Client: A lysine on one of the target's helices stands out at this site, met by both hydrogen bonds and a salt bridge from my antibody Fv. The target is a RidA family protein from Actinomycetota.

Target sequence: MYLSGRTATDGDTDVLVGLGDIKAQTKQVLINLLAALELAGGTIDDIVRMRVYVTPPFSKELFAKIHEVRAEFFNKAHYPASTLVVVYQLAREGAMIEIDADAVIAQK

Starting Fv: VH: QVQLVQSGAEVKKPGASVKLSCKASGYTFTKYRMNWVRQAPGQGLEWIGRIDPKDGETSYAQKFQGRATLTADESTSTAYMELSSLRSEDTAVYFCARFYSASDETIRAYWGQGTLVTVSS VL: DIQMTQSPSSLSASVGDRVTITCRASQSNRHLLNWYQQKPGKAPKLLIYALSDLASGVPSRFSGSGSGTDFTLTISSLQPEDFATYYCQQDGVLSSTFGQGTKVEIK

Modelled complex:
């Protein structure tokens, strides 16, 4: 299963959550991925790889904030492969982060 | 001011059905899902199900599948919960609730005042 | 449906104590975890949402933590108004489940 890129929009209202706040946006992106996985019969542990796209400015402090939030969601024993890159711009106005993912979900 | 106002207490015999109402005000009714939660005397909270008032989509806890029916009337901003084949163990306070939304300015959940349903012979 | 198991079922503590309540989910990383407070005769009040975020107006002595299947509500310094029953809730798109509750009594 391939999970398309998600930004920090609320799934019901389509409003960006956490404008200017990288931790709030990272959390909402992960919530949106979790929702997509639930609908497909999976969990966040089924993610085997993620790609993280952030906008400038980027720093070690920003990376640490993103990682701090991801640590709330992932089991350390099953942390997925991850690539983070800085991109010039994201399509959603105000978005600071976007994440896509690959997941392996067992069929019932 | 978000308010959820529920219908009055009900007394029913075993085998009957009950239909409870929850009238919403102070927000756009179709923008948020409505949940139903019950609490038997001295017991914990038990989720029954939820409905999206926009399109009538429902989901239920497995325990209530086939006995509970959730509906909503957009024109009156009212959600309904019907529970059939009542038993004495269905005696509880029944709440409607709008759970939190991260996009709201004030992050909180909103609950109705509760409706006591008593099932006795 | 996901099962949520809280412990302890009840506890007694003194004003100023650090109180910890735990919640275990039957499935890992499926849904987000919330915490509610309920006082006798009242509807539940949201304390913590989305694992660790404080709901509006909730004092900073309340905190939530945990991951995987194990989650914790902590009250750093118990106050007289914190006498209540506390519920964890796993909430997702398709379903929701509450823990059985933990009653906190003030000594």

Consultant: That is Lys27. Numbering runs sequentially along each chain; H: and L: mark the binder's heavy and light chains, and unprefixed residues are the target's. Every structure and binding effect here is a prediction, with no measurement behind it.

Client: What do H:Y32F, H:A102P and H:R108E together do to the strength of the complex?

Consultant: They are predicted to strengthen it, so this variant becomes the running best. H:Tyr32 has no steady contact, whereas H:Phe32 rests against Thr13. In CDR-H3, H:Pro102 keeps the alanine's contact with Val17 and adds Asp10, to which H:Ser103 gains a hydrogen bond. Proline may stiffen the loop in a useful shape. H:108 makes no lasting contact either way, but no single swap can take the credit.

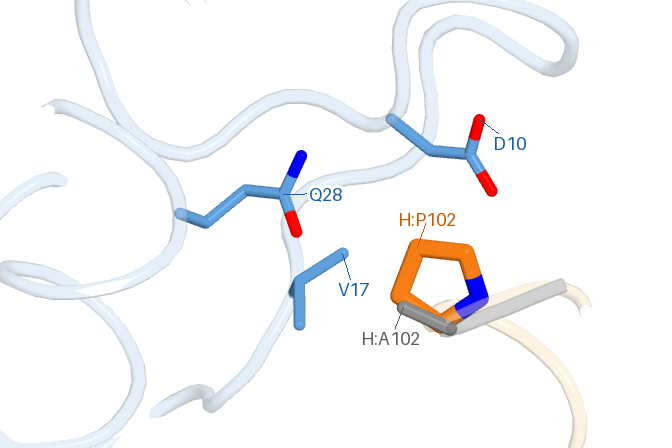
H:A102P beside Asp10, Val17 and Gln28, with the old side chain gray, the new one orange and target residues blue. Only one of the repeated predictions is pictured each time, with dashes for its possible hydrogen bonds; the text goes by what most predictions agree on, which may be fewer bonds.

Client: Would L:S28L with L:D53Y disrupt binding to the target?

Consultant: Yes, predicted binding is badly disrupted. In the running best, L:Ser28 in CDR-L1 hydrogen-bonds to Asp45, and L:Asp53 in CDR-L2 forms the salt bridge with Lys27. The variant has no reliable pose, so its contacts are unknown, but leucine cannot supply that hydrogen bond, nor tyrosine that charge.

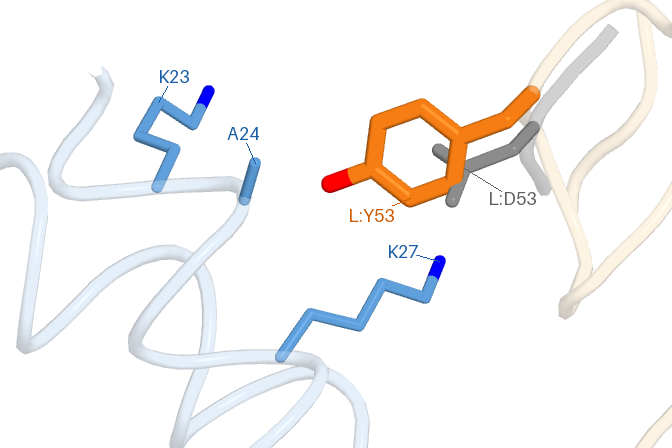
L:D53Y with the target's Lys23, Ala24 and Lys27.

Client: Would H:S103V with L:D53N be a gain or a loss for binding?

Consultant: A large predicted loss, with no dependable binding arrangement. H:Ser103 nestles against Asp10 and Val15 while hydrogen-bonding to Asp10 and Thr13, and valine lacks its hydroxyl. Asparagine keeps the shape of L:Asp53 but removes the charge facing Lys27. Either could be responsible.

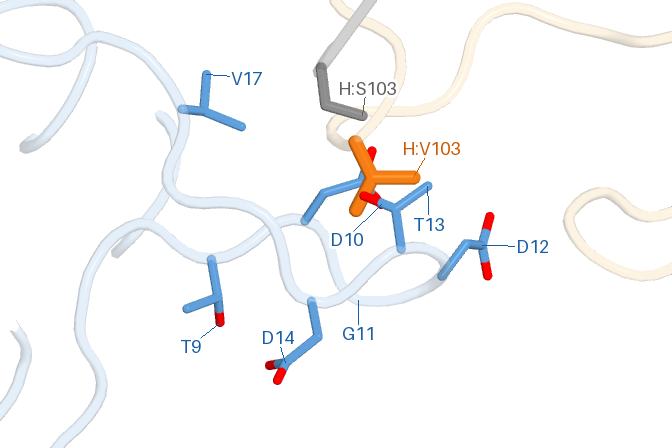
H:S103V laid onto the earlier design's pose, with target residues Thr9 through Asp14 and Val17.

Client: Which direction does affinity move with H:S103Q and L:L51R?

Consultant: Sharply downward in the prediction, and the Fv cannot be placed with confidence. Glutamine can form hydrogen bonds but may be too long for the niche of H:Ser103. L:Leu51 lies against Glu72, where arginine might seem a natural partner, yet any such attraction fails to rescue the pair.

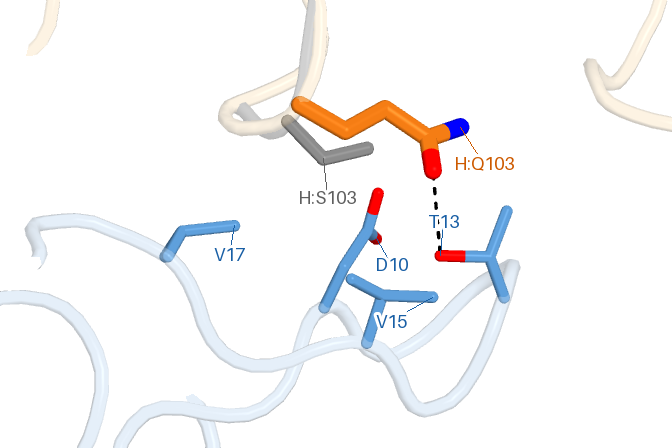
H:S103Q among the target's Asp10, Thr13, Val15 and Val17.

Client: Is the variant with H:P102F and L:V93R a poorer binder than the running best?

Consultant: Yes, it is predicted to be far poorer. H:Pro102 fits against Asp10 and Val17, while L:Val93 in CDR-L3 covers Ala35 and Leu39, its backbone bonding to Glu38. No trustworthy pose emerges, so I can only infer that the larger ring crowds the target's loop or that arginine suits the nonpolar helix patch poorly.

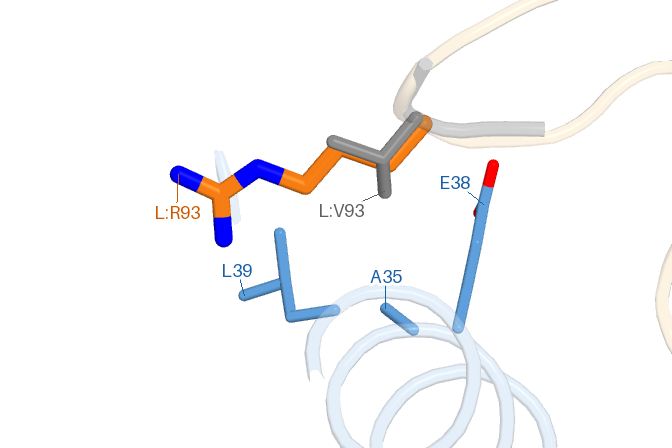
L:V93R with the target's Ala35, Glu38 and Leu39.

Client: What do L:R30Y and L:L32N do to the strength of the complex?

Consultant: They weaken the modelled complex. L:Arg30 leans on Thr43, but the tyrosine finds no steady partner. L:Leu32 sits on a hydrophobic patch of Ile31, Leu34 and Phe73, whereas polar asparagine only grazes Ile31. Neighbouring L:Asn29 also loses its hydrogen bonds to Ile44 and Asp45, suggesting a wider loosening of CDR-L1.

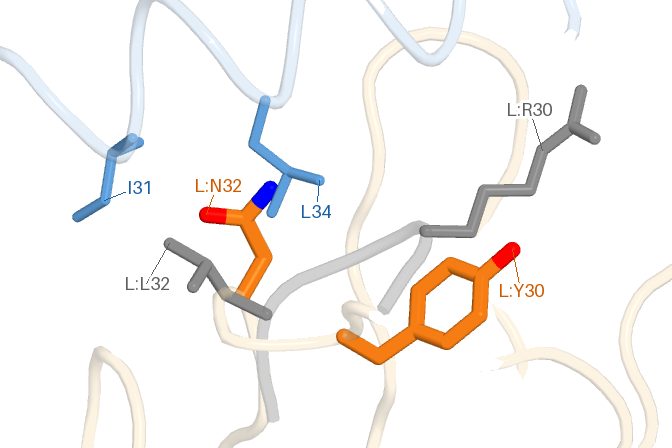
L:R30Y and L:L32N with Ile31 and Leu34, the old binder laid onto the new pose.

Client: Would H:F32L with L:S52N disrupt binding?

Consultant: No, it enhances predicted binding, and both swaps join the running best. H:Leu32 touches Asp12, where the phenylalanine touches Thr13. L:Ser52 at this stage hydrogen-bonds only to Glu72; the longer asparagine, both donor and acceptor, links Lys27 and Glu72. Meanwhile L:His31 leaves Glu38 for Glu72 and Phe73, and L:Asn29 loses its backbone bond to Ile44. The asparagine's bridge is a plausible cause, though it is not isolated.

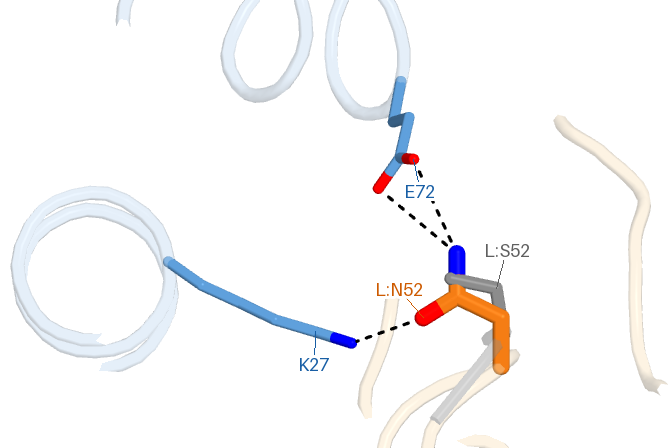
L:S52N with the target's Lys27 and Glu72.

Client: Would H:K31D with H:L32H be a gain or a loss?

Consultant: A loss, as computed. Lysine or aspartate at H:31 only brushes Asp12 and Thr13, and H:His32 gives up the leucine's contact with Asp12, although H:Pro102 gains Gln28. Reversing a positive charge beside the acidic Asp12 could be costly even without close contact.

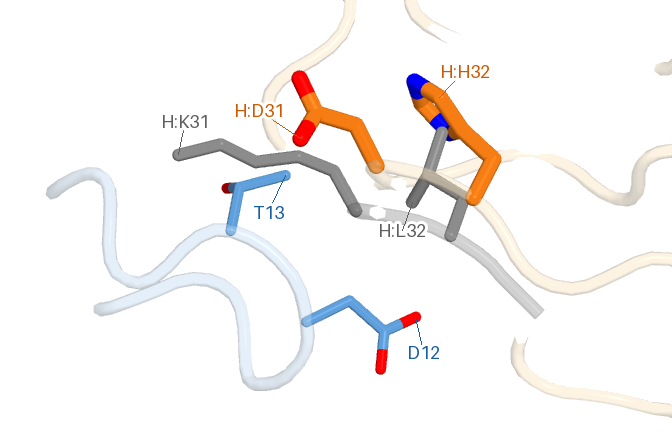
H:K31D and H:L32H with the target's Asp12 and Thr13.

Client: Which way does affinity move when H:K31D is paired with H:D52N?

Consultant: Downward, by prediction. H:Asp31 again just skims Asp12 and Thr13, and H:52, in CDR-H2, has no stable contact before or after. Elsewhere L:His31 stops resting on Glu72. Suspicion falls on H:K31D, which this variant shares with the previous one.

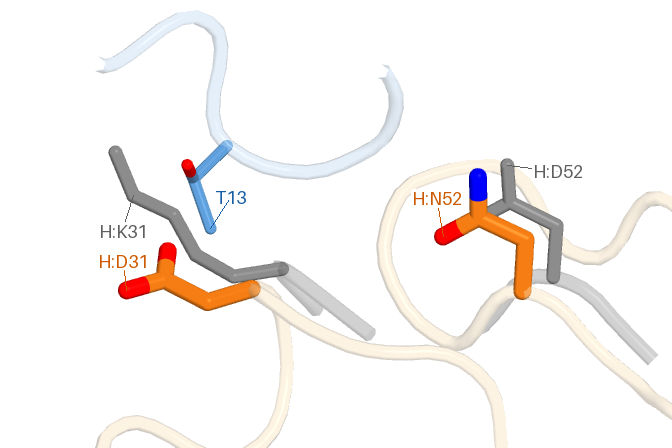
H:K31D and H:D52N with the target's Thr13.

Client: Is the variant combining H:L32H and H:D52N a poorer binder than the running best?

Consultant: No, it is a better predicted binder and becomes the running best. H:His32 lets go of Asp12 and only grazes Thr13, while H:Asn52 has no steady partner. H:Pro102 gains Gln28, L:His31 trades its hydrogen bond with the backbone of Glu72 for one with the side chain, and H:Ser101 loses its bond to Asp10.

These contacts do not clearly explain the gain; removing a negative charge may help against the acidic target loop. Since each of these swaps loses alongside H:K31D and they win together, H:K31D is the likely liability in those pairings.

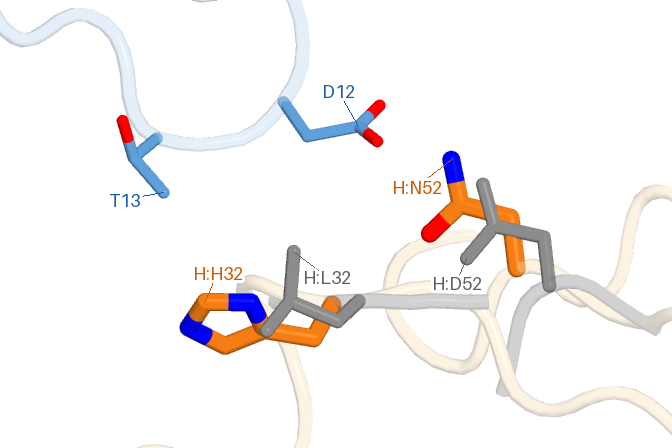
H:L32H and H:D52N with the target's Asp12 and Thr13.

Client: What do L:G92L and L:L94V do to the strength of the complex?

Consultant: Nothing notable in the prediction, so the running best stays. L:Leu92 presses against Glu38, which glycine hardly reaches, and L:Val93 also settles against it. The shorter L:Val94 loses the leucine's packing with Glu38 and Leu39 but retains the backbone hydrogen bond to Glu38. The gains and losses may cancel.

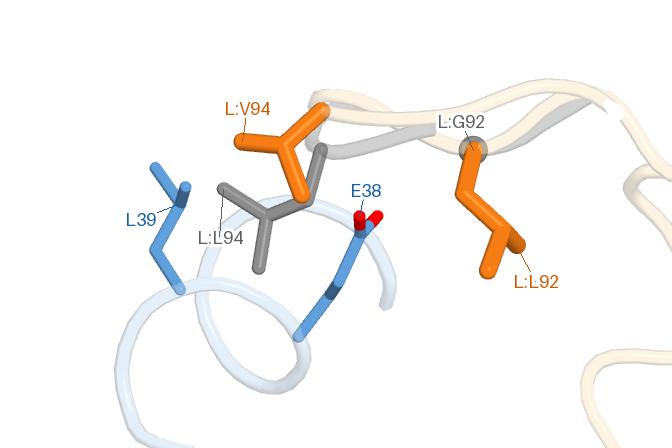
L:G92L and L:L94V with the target's Glu38 and Leu39.

Client: Would H:R33N with L:D53Q disrupt binding?

Consultant: Yes, severe disruption is expected, and no convincing pose remains. H:Arg33 forms a salt bridge with Asp12, as L:Asp53 does with Lys27. Neutral amides can preserve neither charge pair, which probably explains the result, though their shares cannot be separated.

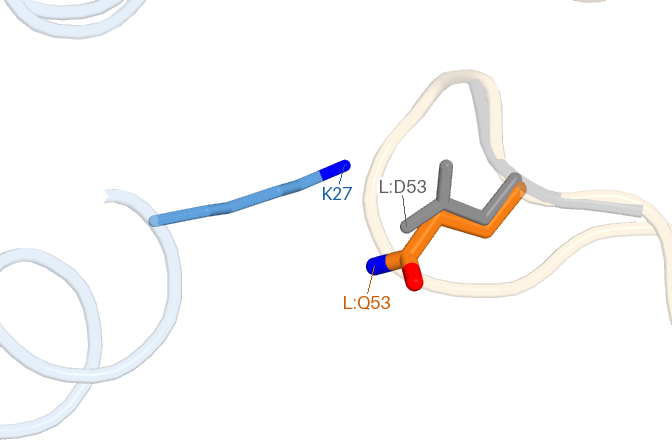
L:D53Q laid onto the earlier design's pose, with the target's Lys27.

Client: Would H:P102F, L:A50L and L:S95T be a gain or a loss?

Consultant: A large computed loss. H:Phe102 keeps Asp10 and Val17 but drops Gln28, and adjacent H:Ser103 loses its side-chain hydrogen bonds to Asp10 and Thr13. L:Leu50 retains the backbone bond to Lys27 and adds packing against Lys27 and Ile31, while L:95 stays at the fringe of Glu38. My inference is that the bulky ring unseats the serine, and extra packing elsewhere does not compensate.

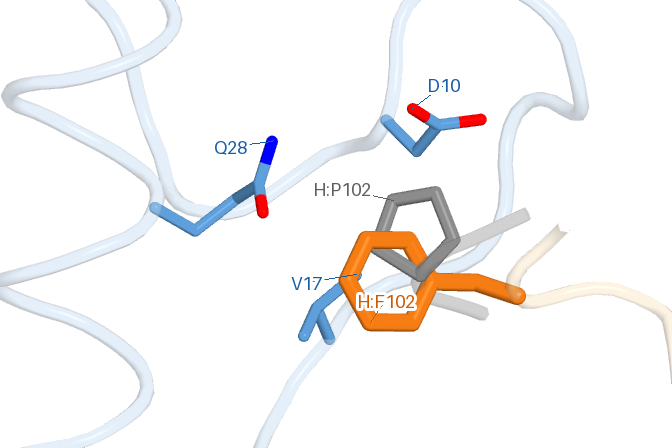
H:P102F with the target's Asp10, Val17 and Gln28.

Client: Which direction does affinity move with H:S103P, L:S28V and L:L32F?

Consultant: Steeply downward, as modelled. H:Pro103 still touches Asp10 and Val15 but, lacking both hydroxyl and backbone NH, makes none of the serine's hydrogen bonds. L:Val28 remains peripheral, and L:Phe32 rests on Ile31, which the leucine by now only brushes. The pose shifts, separating H:Pro102 from Asp10 and L:His31 from Glu72. Lost hydrogen bonding is a likely contributor.

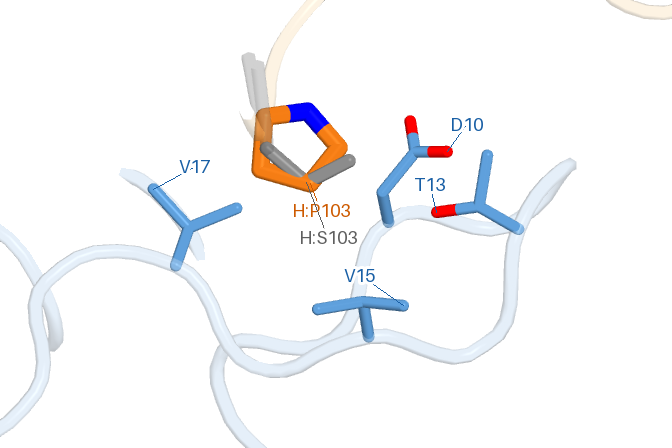
H:S103P among the target's Asp10, Thr13, Val15 and Val17.

Client: Is the variant with L:S28V and L:N52Y a poorer binder than the running best?

Consultant: Yes, much poorer by prediction. L:Tyr52 lies against Lys27 and Glu72 without the asparagine's hydrogen bonds. L:Val28 meets Thr43 and Asp45, where serine scarcely reaches Thr43. The Fv shifts, and although H:Ser101 regains Asp10, L:Arg30 and L:His31 lose their bonds to Glu72. The ring may be too bulky for this polar junction, but L:S28V appears only in heavily losing variants and cannot be cleared.

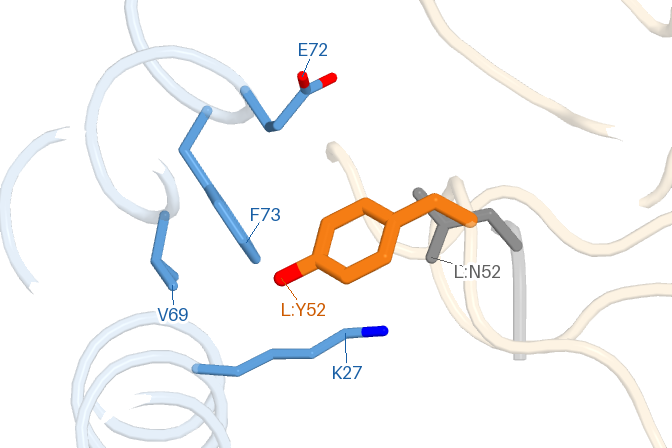
L:N52Y with the target's Lys27, Val69, Glu72 and Phe73.

Client: Which design comes out best overall?

Consultant: The one carrying H:Y32H, H:D52N, H:A102P, H:R108E and L:S52N. It is predicted to bind far better than the start, with a confidently modelled interface.

Its sequence: VH: QVQLVQSGAEVKKPGASVKLSCKASGYTFTKHRMNWVRQAPGQGLEWIGRINPKDGETSYAQKFQGRATLTADESTSTAYMELSSLRSEDTAVYFCARFYSPSDETIEAYWGQGTLVTVSS VL: DIQMTQSPSSLSASVGDRVTITCRASQSNRHLLNWYQQKPGKAPKLLIYALNDLASGVPSRFSGSGSGTDFTLTISSLQPEDFATYYCQQDGVLSSTFGQGTKVEIK

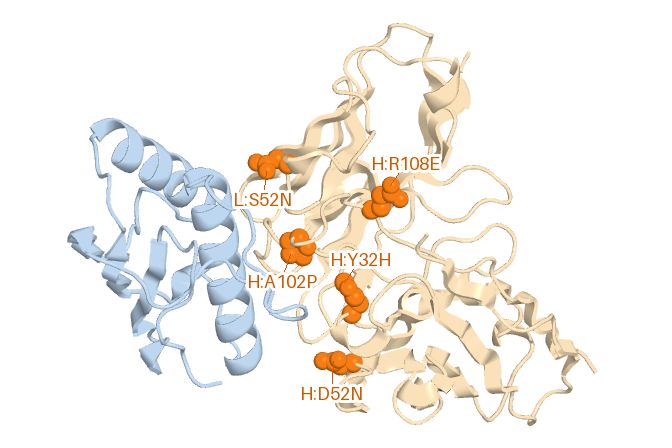
The whole final complex, with the target pale blue, the binder pale orange and side chains that differ from the start as orange spheres.

Client: What does this target want from a binder?

Consultant: At the acidic loop from Asp10 to Val17, the predictions favor compact proline at H:102, small hydrogen-bonding serine at H:103, and positive charge at H:Arg33 and H:Lys31. Around Lys27 and Glu72 they favor a carboxylate at L:53 and a bridging amide at L:52, with L:Arg30 and L:His31 holding Glu72 and Phe73. Along the helix bearing Ala35, Glu38 and Leu39, they favor aliphatic side chains at L:93 and L:94, whose backbones bond to Glu38, with some latitude at L:92 and L:94.

They argue against an acid at H:31, neutralizing the salt bridges, replacing H:Ser103, and large rings at H:102 or L:52. Because the swaps come in groups, each preference is an inference, but added packing repeatedly fails to make up for lost polar contacts.